A phenylalanine on one of the target's helices, flanked by other hydrophobic side chains and ringed by lysines and acidic residues, marks the site we are looking at. The target is a pentacotripeptide-repeat region of a PRORP domain-containing protein from cassava, Manihot esculenta, and the binder is a nanobody. Every structure and outcome here is computed, with a model's judgment of the interface standing in for an experiment.

Here is the target: MEESQLKPDLVTYSILINGMCKAGKINDAKELFSSLFENGLQPDVYVYSTIMKGLCQQGLMDEAYKVFKDMEKVGCLPNNCCYNIIIQGFLKHEDLPKASELIIEMVDKGFSADAATTELVVHLSLNNDLILRLLKVLARI

And here is the starting nanobody: QVQLQESGGGLVQAGGSLRLSCAASGNFFSFLRTGWYRQAPGKEREFVAAIGYLDVIKYADSVKGRFTISRDNAKNTVYLQMNSLKPEDTAVYYCASRSGRYWGQGTQVTVSS

Numbering runs sequentially along each chain, without an antibody scheme. That phenylalanine is the target's Phe37, and the nanobody meets it with Phe31 and Leu32 of CDR1. CDR2 lies against the target's Lys30, Phe33 and Val67, while CDR3 reaches its Glu38. Each round makes substitutions in the best design so far, which I call the baseline.

We begin with F31K/Y53L. The binder's Phe31 packs against the target's Phe37, Tyr48, Asp70 and Val74, and its Tyr53 rests on the target's Phe33 and Val67 while hydrogen bonding to Asp70. The pair is predicted to weaken binding, and we keep the starting design. The model cannot place this variant with confidence. Removing both rings probably strips away much of the hydrophobic contact, though we cannot divide the blame.

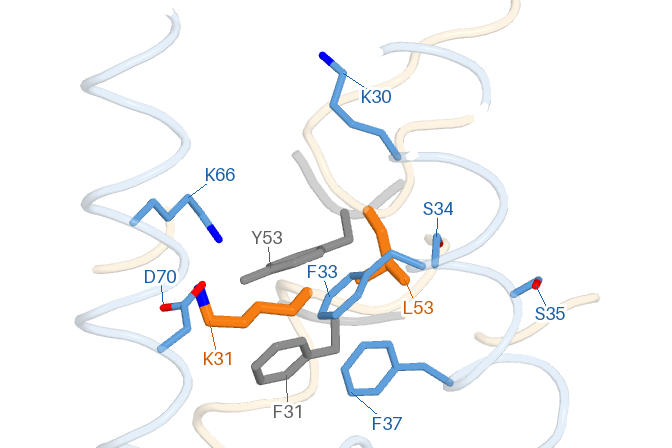
Y53L and F31K laid onto the earlier pose near the target's Phe33, Phe37 and Asp70, with old side chains gray, new ones orange and target residues blue. Only one of the repeated predictions is pictured each time, with dashes for its possible hydrogen bonds; the text counts only contacts that most of the models share.

Next comes Y53F/K58N, both in CDR2. Tyr53 has the contacts we just saw, and Lys58 has no steady partner on the target. This design is predicted to bind far better and becomes the baseline. Phe53 packs against the target's Lys30, Phe33, Ile51 and Val67, while Asn58 only grazes its Glu31. The binder's Ser30 now hydrogen bonds to Asp70 and its Leu54 reaches Glu63, although its backbone hydrogen bonds to Glu38 are lost. A ring without a hydroxyl may settle better among these hydrophobic residues, but the two substitutions share the credit.

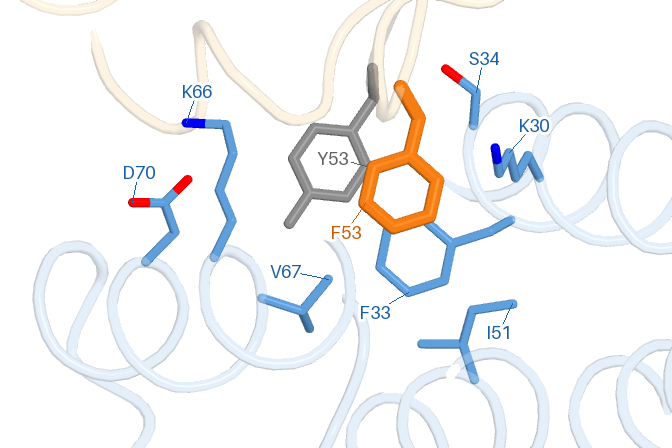
Y53F among the target's Lys30, Phe33, Ile51 and Val67.

Now take N27M/S30R/V56L. In CDR1, Asn27 has no consistent contact and Ser30 has its hydrogen bond to the target's Asp70; in CDR2, Val56 lies on the target's Lys30 and Glu31. The combination is predicted to strengthen binding, so we carry it forward. Met27 reaches the target's Val74, Arg30 forms a salt bridge with Asp70 despite the like charge of nearby Lys73, and Leu56 packs on the target's Asn27 and Glu31. The binder's Leu54 also picks up Lys66. Longer side chains seem to extend the interface, though none is tested alone here.

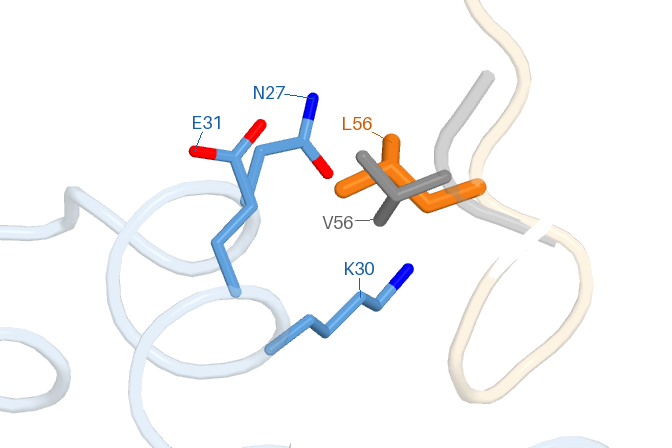
V56L beside the target's Asn27, Lys30 and Glu31.

We move to CDR3 with R98Y/S99Y. Arg98 hydrogen bonds to the backbone of the target's Phe37 and packs on Glu38, to which Ser99 also hydrogen bonds. The change is predicted to be tolerated, with no clear gain, and the baseline stays. Tyr98 packs on Phe37 and Glu38, Tyr99 just brushes the surface, and the backbone of the binder's Arg33 bonds to the target's Ser34. The new contacts may simply offset the lost hydrogen bonds.

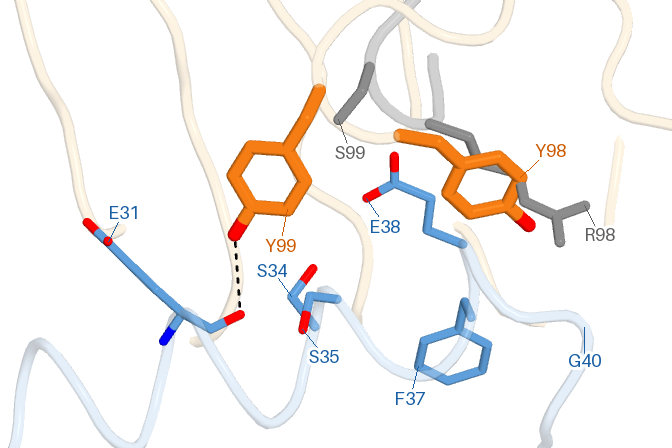
R98Y and S99Y near the target's Phe37 and Glu38.

F28V/L54E/R98H touches all three loops. The binder's Phe28 packs on the target's Phe37, Gln42 and Val74; its Leu54 sits among Lys30, Leu55, Glu63, Lys66 and Val67; and its Arg98 contacts Phe37 and Glu38. By the model, this variant is far less likely to bind, and we set it aside. No reliable pose emerges. A lost ring, a new charge in a packed position or the missing arginine could each contribute.

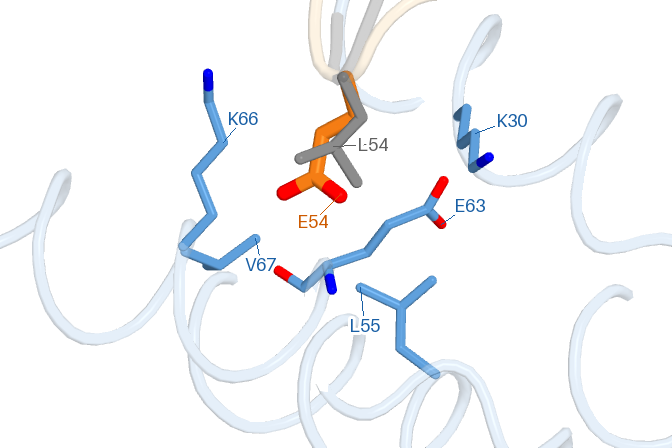
L54E laid onto the earlier pose, among the target's Lys30, Leu55, Glu63, Lys66 and Val67.

What about L54E alone, replacing that same leucine beside the target's Leu55 and Val67? It too is predicted to bind far worse than the baseline, again without a dependable pose. This substitution is therefore enough to cause a loss like the previous one, and we learn little about its earlier companions. The neighboring lysines might look inviting to a glutamate, but the carboxylate would probably be buried against hydrophobic side chains and close to the target's Glu63.

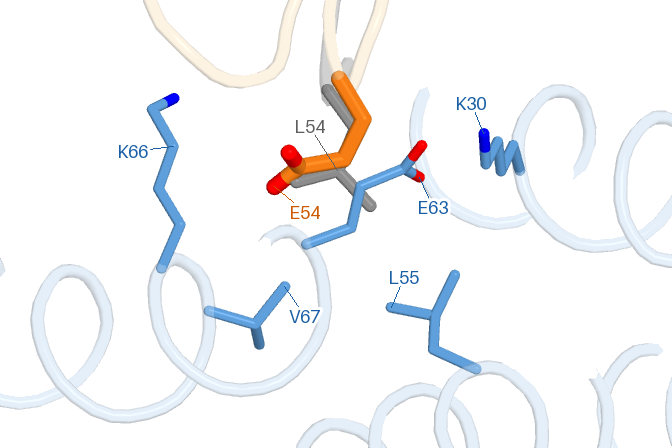
L54E with the target's Leu55, Glu63 and Val67, flanked by Lys30 and Lys66.

Back in CDR1, we try M27A/R30K/R33Y. Met27 packs on the target's Val74, Arg30 pairs with Asp70, and Arg33 only skims Ser34. The set is predicted to be highly damaging and is dropped. Ala27 hardly reaches Val74, yet Lys30 keeps the salt bridge, Tyr33 lightly touches Ser34 and Glu38, and CDR3 even gains contacts, including a salt bridge from Arg98 to the target's Glu31. The lost methionine packing may matter, but the contacts do not explain so large a decline.

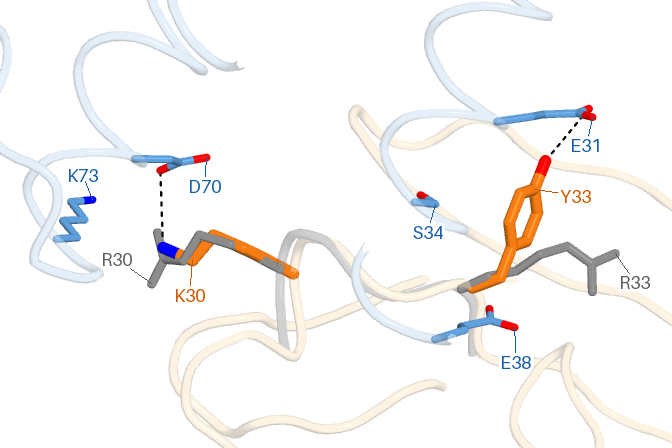
R30K and R33Y with the target's Ser34, Glu38, Asp70 and Lys73.

Then we have L32E, at a CDR1 position that packs on the target's Phe37. The substitution is predicted to be advantageous and joins the baseline. Glu32 still packs on Phe37, and the new contacts appear elsewhere: the binder's Arg33 forms a salt bridge with the target's Glu31, and its Ser99 and Arg101 pack on Glu38. The benefit may be indirect, with the glutamate keeping the contact through its carbon chain while helping nearby arginines into position.

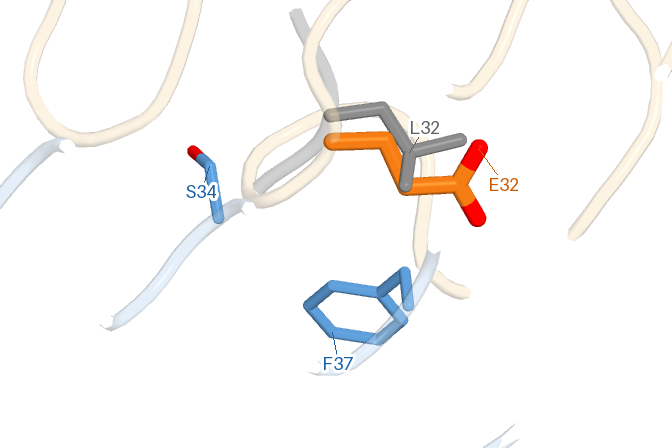
L32E beside the target's Ser34 and Phe37.

S99G removes the CDR3 side chain that hydrogen bonds to the target's Glu38 and packs against it. Predicted binding is essentially unchanged, so the serine stays. Gly99 makes only glancing contact with Glu38. Together with the earlier tyrosine at this position, that suggests the hydrogen bond contributes little.

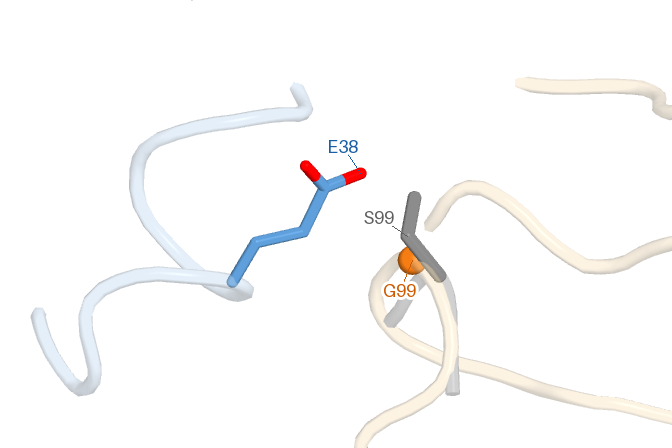
S99G next to the target's Glu38.

F28Y adds a hydroxyl to the CDR1 ring that lies on the target's Phe37, Gln42 and Val74. The model finds this design about as likely to bind as the baseline, which we retain. Tyr28 preserves the packing and adds a hydrogen bond to Gln42, while the salt bridge from the binder's Arg33 to the target's Glu31 disappears. There appears to be room for the hydroxyl, but no net reward.

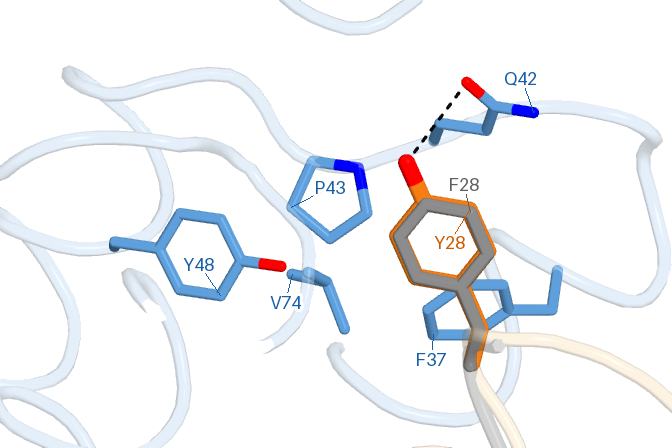
F28Y with the target's Phe37, Gln42 and Val74.

R30N replaces the binder arginine that pairs with the target's Asp70, close to Lys66 and Lys73. This is predicted to weaken binding greatly, and Arg30 stays. Asn30 still packs on Asp70 and hydrogen bonds to it, but the salt bridge is gone and the binder's Met27 leaves Val74; new packing by its Arg33 and Leu56 does not compensate. The ion pair probably outweighs repulsion from the lysines. Charge may not be the whole story, since the earlier variant with lysine here kept the bridge and still fared badly, albeit with other changes.

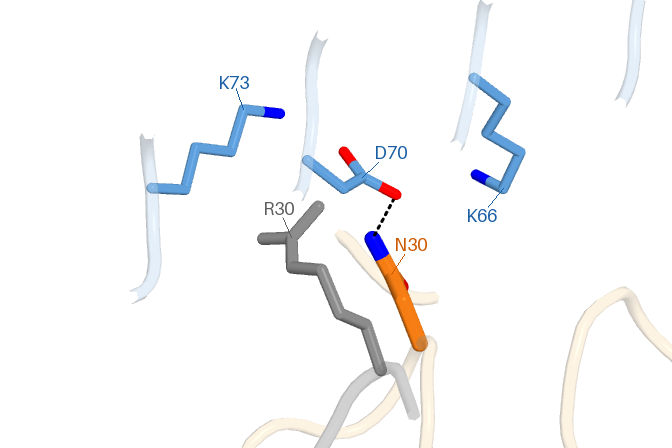
R30N facing the target's Asp70, with Lys66 and Lys73 nearby.

In CDR2, consider G52P/F53E/L56V. Gly52 just touches the target's Ser34. Phe53 packs on the target's Lys30, Phe33, Ile51 and Val67 and bonds to Ser34 through its backbone, while Leu56 lies on the target's Asn27 and Glu31. The variant is predicted to bind far worse, and we discard it. The model settles on no convincing arrangement. A charge in place of the ring is a plausible cause, though proline could also distort the loop.

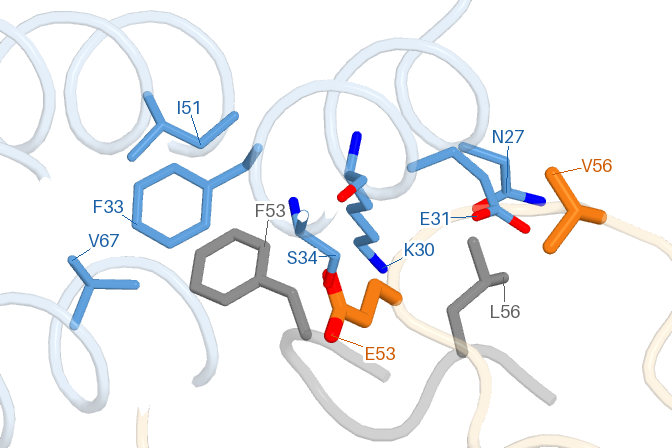
F53E and L56V laid onto the earlier pose, near the target's Asn27, Glu31, Phe33, Ile51 and Val67.

G52D/F53V changes that same glycine by the target's Ser34 and the same ring against its Phe33. These substitutions are predicted to be very damaging, leaving the baseline in place. Once more the pose is uncertain. Valine is hydrophobic but perhaps too short to fill the space, and aspartate may crowd a position that had no side chain.

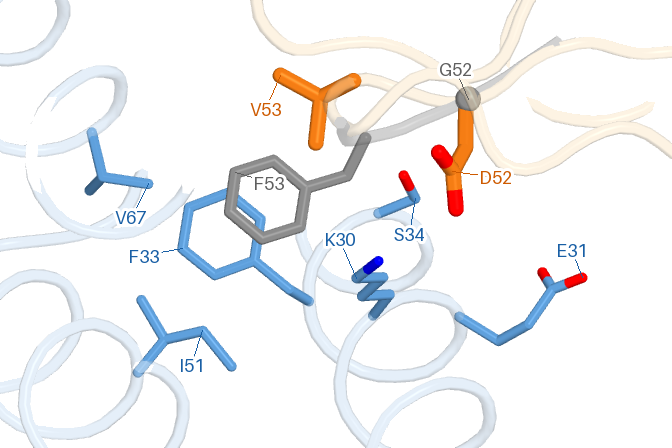
F53V and G52D laid onto the earlier pose, near the target's Phe33, Ser34, Ile51 and Val67.

With F53L/N58G, we alter that ring along with Asn58, which barely meets the target's Glu31. The result is much less likely to bind, by the model, and is not kept. The pose shifts: Leu53 packs only on the target's Lys30, and Gly58 has no steady contact. Every variant lacking an aromatic residue at binder position 53 has lost ground, which suggests that the ring matters, although each carried other substitutions.

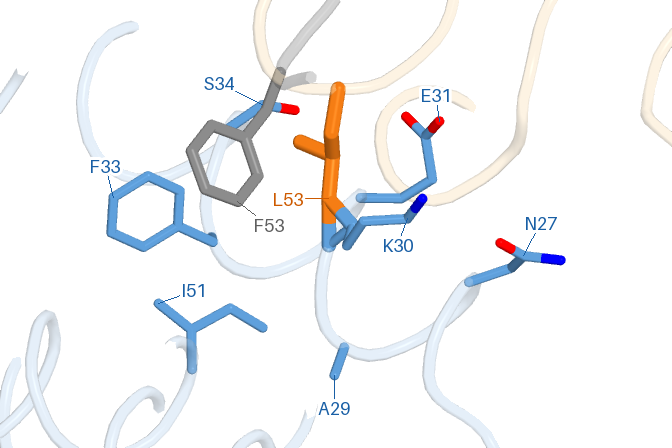
F53L near the target's Lys30, Phe33 and Ile51.

R101K changes a CDR3 arginine that packs on the target's Glu38. It is predicted to leave binding about the same, so we keep the arginine. Lys101 scarcely touches Glu38, and the binder's Arg33 loses its salt bridge to the target's Glu31. Both contacts appear dispensable.

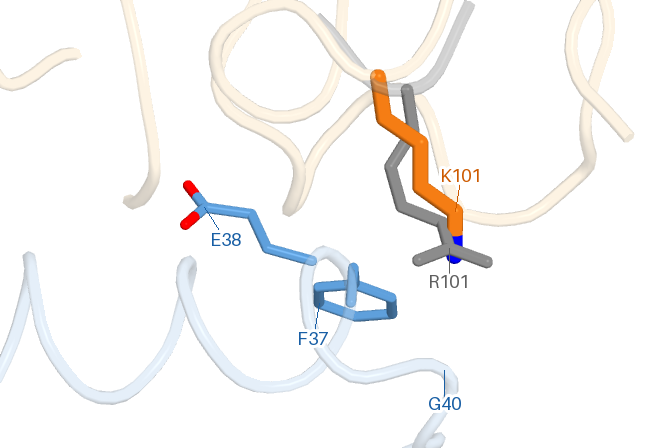
R101K near the target's Phe37 and Glu38.

The best design overall carries N27M/S30R/L32E/Y53F/V56L/K58N. It is predicted to bind far better than the starting nanobody, with a confidently modelled interface.

Here is its sequence: QVQLQESGGGLVQAGGSLRLSCAASGMFFRFERTGWYRQAPGKEREFVAAIGFLDLINYADSVKGRFTISRDNAKNTVYLQMNSLKPEDTAVYYCASRSGRYWGQGTQVTVSS

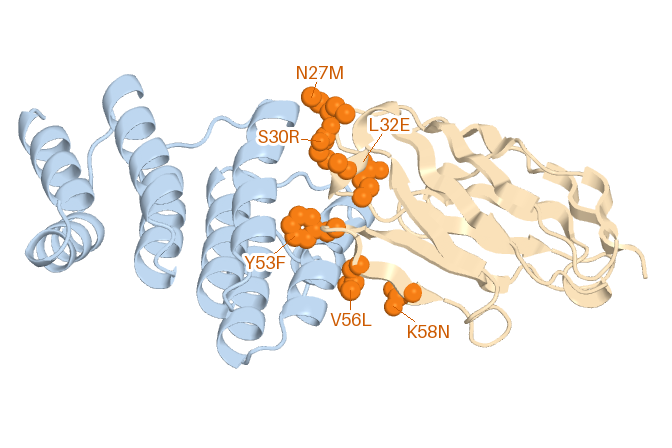
The final complex, with the target pale blue, the binder pale orange and side chains that differ from the start as orange spheres.

So what does this target want? The predictions favor a hydrophobic core, with the binder's Phe53 against the target's Phe33, Ile51 and Val67, and its Leu54 beside Leu55 and Val67. They also favor keeping aromatic rings at binder positions 28 and 31, over the target's Phe37 and Val74; tyrosine serves at 28, and the evidence for 31 comes from its contacts and a combined change. Around that core, they favor arginine at binder position 30 to pair with Asp70, and glutamate over leucine at 32. Met27 and Leu56 add packing in the binder, though their separate worth is unknown, and the CDR3 positions facing Glu38 are comparatively forgiving. What the predictions warn against is an acid at binder position 54, a short neutral side chain at 30, and designs that give up the ring at 53.